User: Which surface of the RusA-like Holliday junction resolvase from Clostridia does this 71-residue minibinder cover?

Target: MVTFTIPGRPVPKQRPRTGRNGRIYTPKKSRSYEETVGWAGKQVFKNPYDGPVKLQVNVYLSAPGGDLDNYVKSIQDGLNGIAWRDDRQVTRLKAGLFVRPGVKERAEVVVQELRNEPPR

Starting binder: GKRQDGNYYEDIITSSIVVKPETTLADAATIVLKKYRKDVEPVKKLNSSIELELDRKGNIVSFKLKLTRIN

Predicted complex (target, then binder):
Amino acid sequence: MVTFTIPGRPVPKQRPRTGRNGRIYTPKKSRSYEETVGWAGKQVFKNPYDGPVKLQVNVYLSAPGGDLDNYVKSIQDGLNGIAWRDDRQVTRLKAGLFVRPGVKERAEVVVQELRNEPPR
Amino acid sequence: GKRQDGNYYEDIITSSIVVKPETTLADAATIVLKKYRKDVEPVKKLNSSIELELDRKGNIVSFKLKLTRIN
């Protein structure tokens, strides 16, 4: 079981956009947060888990922001190849979004391998 | 069974929601939230929590959703 904090205001996954040349891209702010998530994960994961995992994510905002599912998406995408090899390994989720003035804006993450469970 | 207590919204699925085999856990969270979001205030005005479990095929076999008004 691995527990860590991603500092700073969490950024929800923004849907891909079509650029002027017709190419699909993810907006820079969302990509930058995913990189921050990845760096936080690298401090605590030596190697990705190989089996099924449970992901816990608690998101703390001091003012209203995006939707809970999009915060989960940005954090899951940031941890791909770091906490697990394939996002299909993530078969259980417990997530919360908590908005309260004055809270230290952050995401708290727990990743737990579900031993002896077959992969998807 | 669906349950509402004031500003709370909780549902425990006794049967699975069939989704595509490639559905990720994050996409499953979107499916559940979209199903119930229109019945409550916008998510940015609510505290929310979700628990999900997928089976080996990626179907949602249980979920628990709690939505609470921000005072």

Advisor: It covers an exposed strand edge and the helix beside it. The binder's third strand pairs with the target backbone from T91 to L97, while its first helix meets target D67, D69, K73 and a patch around L93. All structures and outcomes here are computed, with binding judged from modelled complexes rather than measured.

User: Does L54M improve or worsen binding?

Advisor: It greatly improves predicted binding and is carried forward. In the binder's third strand, leucine and methionine both touch target T91 and share a backbone hydrogen bond with it, while binder I70 loses contact with target V99. These contacts don't explain the gain.

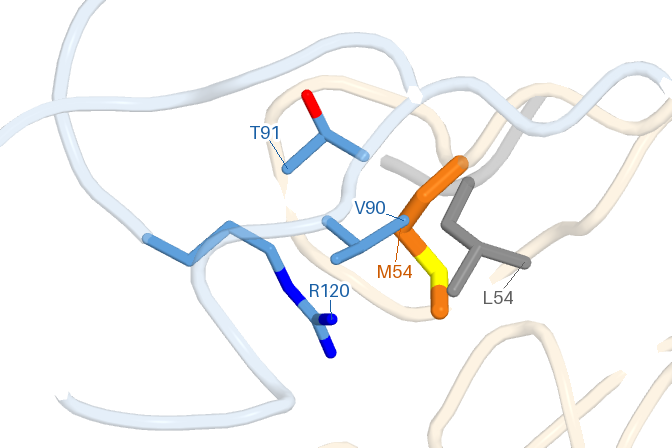
L54M, with the old side chain gray, the new one orange, and target V90, T91 and R120 blue. Throughout, dashed lines are the polar contacts of just the one model drawn; the description keeps to bonds found in a majority of the models.

User: Suppose S49T is added. Is this a poorer binder?

Advisor: No, it is predicted to be about as good as the best design so far, so serine stays. This strand residue only grazes target L68, A95 and G96. Threonine, with its extra methyl group, rests against target G96 and F98 to no evident benefit.

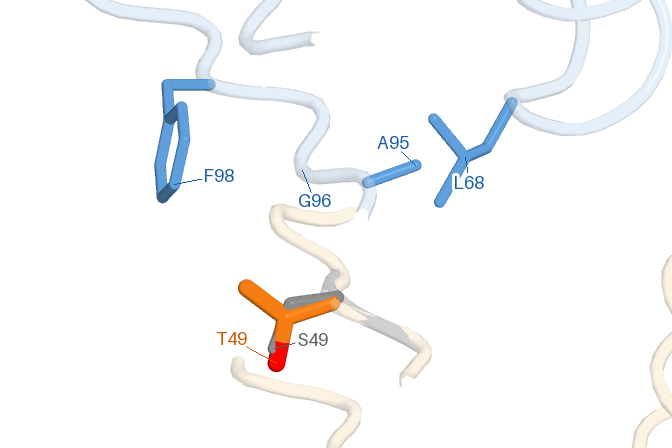
S49T beside target L68, A95, G96 and F98.

User: Is T30M likely to hurt the interaction?

Advisor: Yes, the predicted loss is large. From the binder's first helix, threonine hydrogen-bonds to target D69 and K73. Methionine lies against D69 but makes neither bond, which suggests that this charged spot prefers a polar partner.

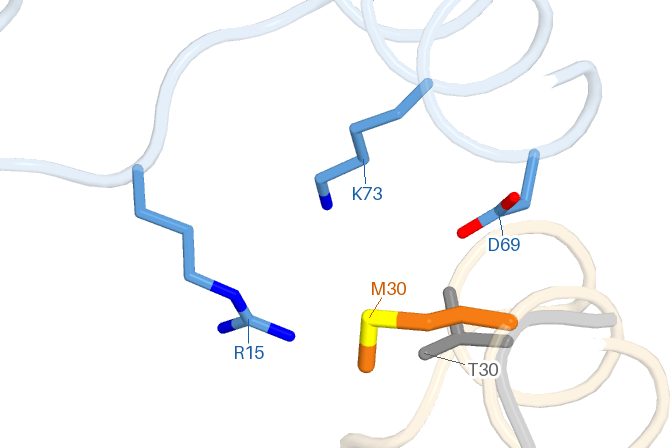
T30M with target R15, D69 and K73.

User: Is binding better or worse with E53D?

Advisor: Better in the prediction, so it joins L54M. Glutamate in the binder's strand leans on target R92, whereas the shorter aspartate forms a salt bridge with it. Better charge placement may be the reason, though binder K45 also gains contact with target P64.

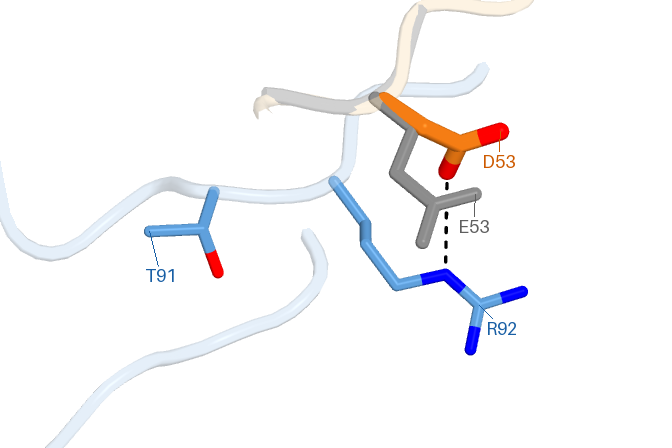
E53D near target T91 and R92.

User: Would a variant with E22D bind more poorly?

Advisor: No, about as well, the model suggests, and the change is left out. Either acid in this binder loop only skims target R88, so shortening it alters little.

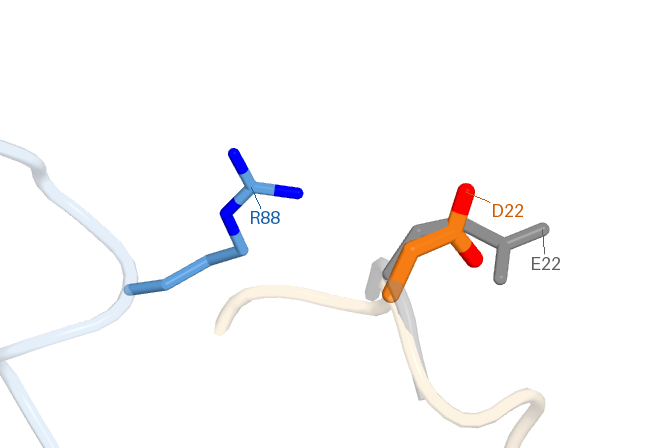
E22D next to target R88.

User: Should I expect N47I to hurt?

Advisor: Yes, it is expected to weaken binding. Asparagine, at the start of the binder's third strand, touches target F98 and hydrogen-bonds to the V99 backbone. Isoleucine's side chain cannot make that bond and merely brushes target L68 and L97. New contacts elsewhere, including a salt bridge from binder R37 to target D67, apparently don't compensate.

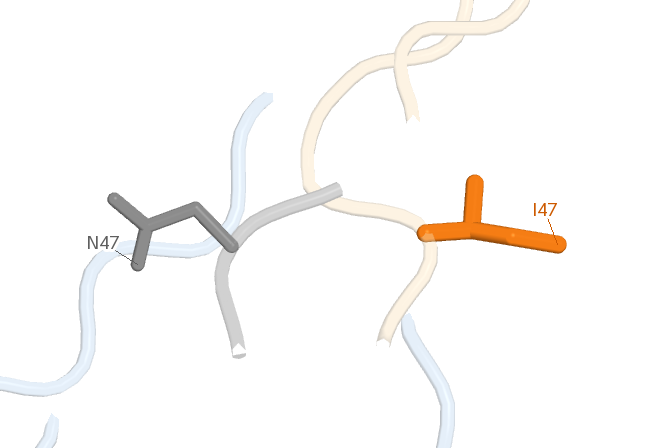
N47I, with the old binder laid onto the new pose and no target residue near enough to draw.

User: Does S48M strengthen or weaken binding?

Advisor: Neither; it looks neutral in the model and is not kept. Methionine preserves this strand position's backbone bond to target L97 and reaches L68, while binder L46 pairs with target V99. Added contacts need not mean a better design.

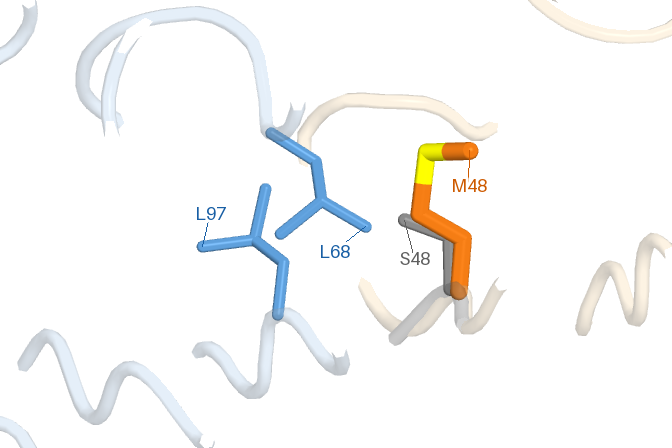
S48M alongside target L68 and L97.

User: Suppose L52K is present. Does the binder get worse?

Advisor: Yes, it is predicted to be far worse. Leucine sits mid-strand, bonded to the backbone of target L93 and nestled against that residue. With lysine, the binder cannot be placed reliably, so its new contacts are unknown. Putting a charge against a hydrophobic neighbour is a plausible cause.

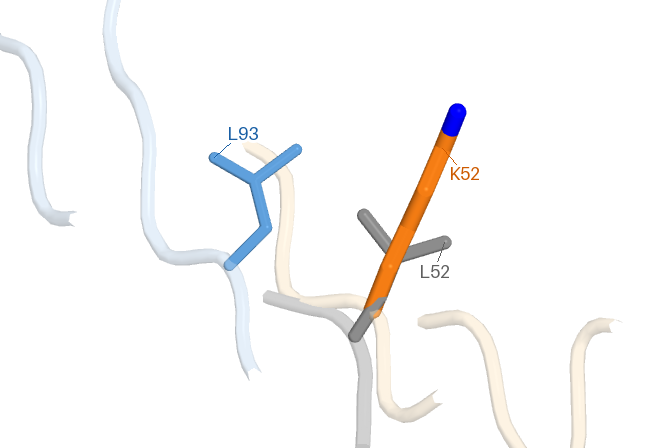
L52K with target L93.

User: Is T24R likely to harm the interaction?

Advisor: No, predicted binding stays about the same, so threonine remains. In its binder loop it hardly reaches target D87 and R88. Arginine forms salt bridges with target D86 and D87 but also approaches the positive R88, which may cancel the benefit.

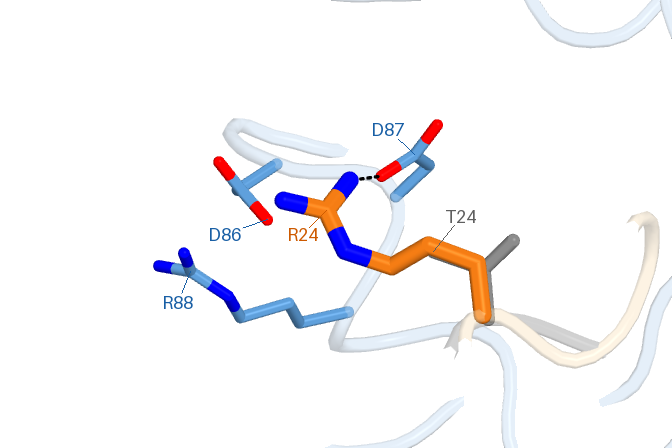
T24R among target D86, D87 and R88.

User: Does E22L help or hinder binding?

Advisor: It hinders predicted binding severely. Leucine settles against target R88, which the loop's glutamate only skims. Since aspartate is tolerated, a negative charge near that arginine may matter, although such slight contact doesn't explain the size of the loss.

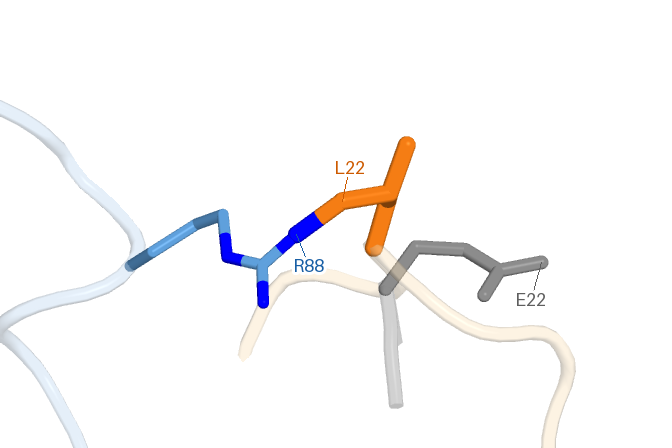
E22L beside target R88.

User: With L25M, would this be a poorer binder?

Advisor: Yes, a much poorer one by prediction. Both side chains reach from the first helix to target V90, T91, R92 and L93. Nearby binder residues gain contacts, but binder T30 loses its bond to target K73, and binder M54 no longer rests on target T91. Methionine may seat the helix differently from branched leucine.

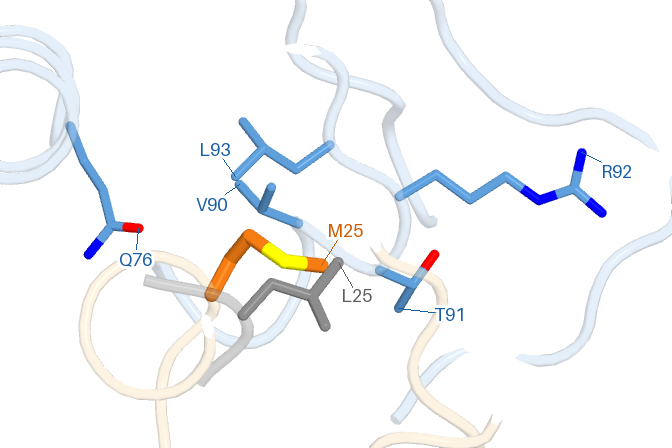
L25M with target Q76, V90, T91, R92 and L93.

User: Is N47L likely to do damage?

Advisor: Yes, computed binding is weaker. Asparagine's contacts with target F98 and V99 give way to leucine's with D67, L68 and D69, including backbone bonds. As with isoleucine, a hydrophobic residue here seems to draw this end of the binder's strand away from its partner.

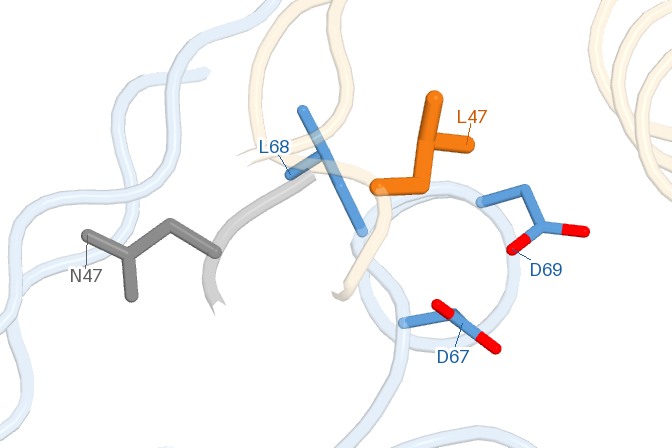
N47L near target D67, L68 and D69, with the old binder laid onto the new pose.

User: Does K45G improve or worsen things?

Advisor: It improves predicted binding and joins L54M+E53D. Lysine in this binder loop touches target P64, while glycine scarcely meets P64 or V99. The pose shifts: binder L46 now lies against target P64 and P101, binder N47 trades its earlier contacts for backbone pairing with target V99, and binder S48 lets go of target L97. Glycine's flexibility may permit this rearrangement.

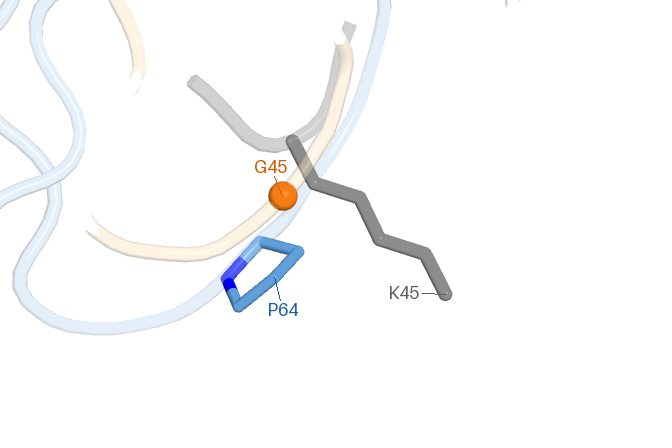
K45G next to target P64.

User: Suppose that design also carries T30N. Is it poorer?

Advisor: Yes, it is predicted to bind less well. Asparagine keeps the helix's hydrogen bond to target D69 but lacks threonine's bond to K73. Together with the larger loss for methionine, this suggests that reaching both partners matters.

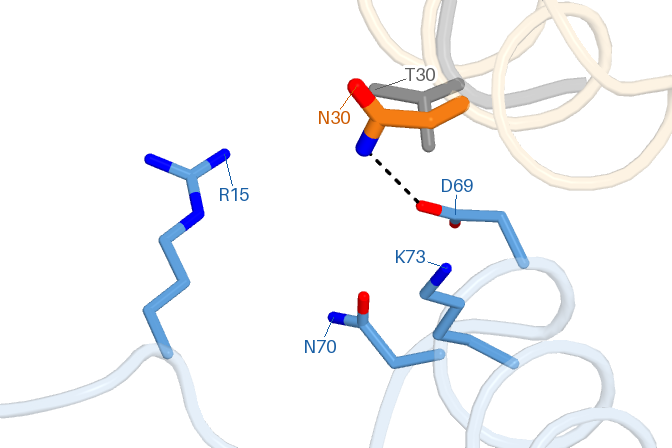
T30N with target R15, D69, N70 and K73.

User: Would I50V hurt the interaction?

Advisor: No, modelled binding is about the same, and isoleucine stays. Both β-branched residues maintain the strand's backbone bond to target L97. Valine adds contact with target L68, while binder S49 loses its hydrogen bond to target R100, possibly an even trade.

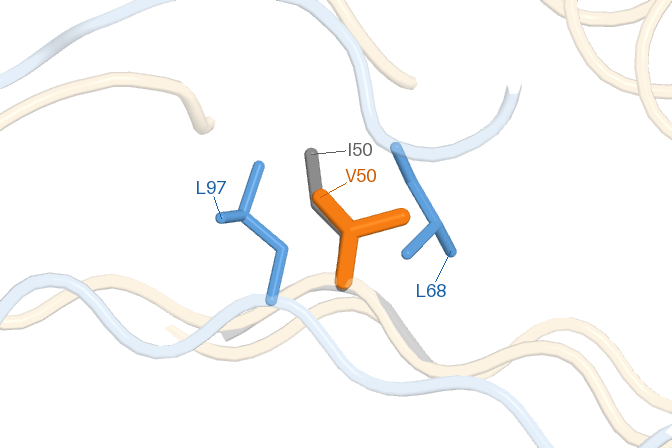
I50V beside target L68 and L97.

User: Is binding stronger or weaker with L25Y?

Advisor: Far weaker, the prediction says. Tyrosine retains leucine's contacts with target V90, R92 and L93 but not T91. Binder S48 and S49 also lose their bonds to target R100, and binder R56 no longer lies against target T91. The ring may be too bulky for this spot under the helix.

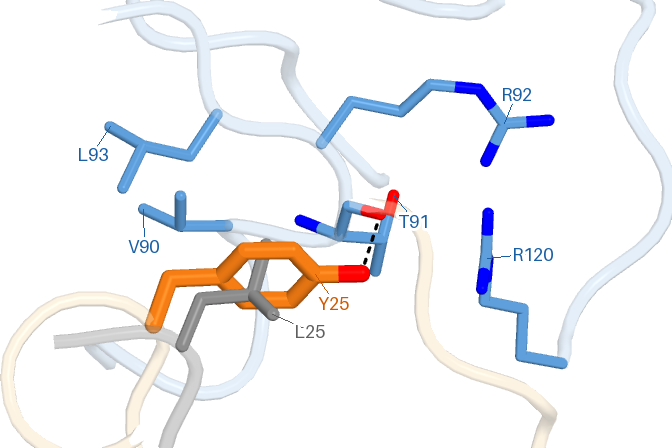
L25Y with target V90, T91, R92, L93 and R120.

User: Which design is best overall?

Advisor: L54M+E53D+K45G, which is predicted to bind far better than the start and has a confidently modelled interface.

Its sequence: GKRQDGNYYEDIITSSIVVKPETTLADAATIVLKKYRKDVEPVKGLNSSIELDMDRKGNIVSFKLKLTRIN

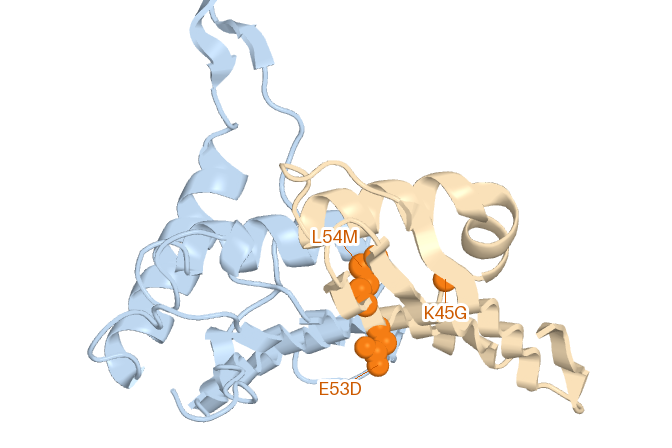
The whole final complex, with the target pale blue, the binder pale orange and side chains that differ from the start as orange spheres.

User: What does this target want from a binder?

Advisor: The predictions favor a strand paired along the target's exposed edge. In the final design, binder S48, I50, L52, M54 and R56 pair with target V99, L97, A95, L93 and T91, respectively. That register is two residues along from the starting one, so early contacts need not persist: M54 now lies against target L93, and binder D55 takes over from D53 beside target R92.

Along that binder strand, they favor methionine at 54, aspartate at 53, leucine over lysine at 52, and asparagine over branched hydrophobic residues at 47, with glycine at 45 in the preceding loop. On the binder's helix, they favor leucine at 25 against target V90 to L93, and threonine at 30 bridging target D69 and K73.

They argue against longer or bulkier side chains at binder position 25, losing either hydrogen bond at 30, and replacing the acid at 22 with leucine. Extra contacts at binder positions 24, 48 and 49 bring no clear predicted gain.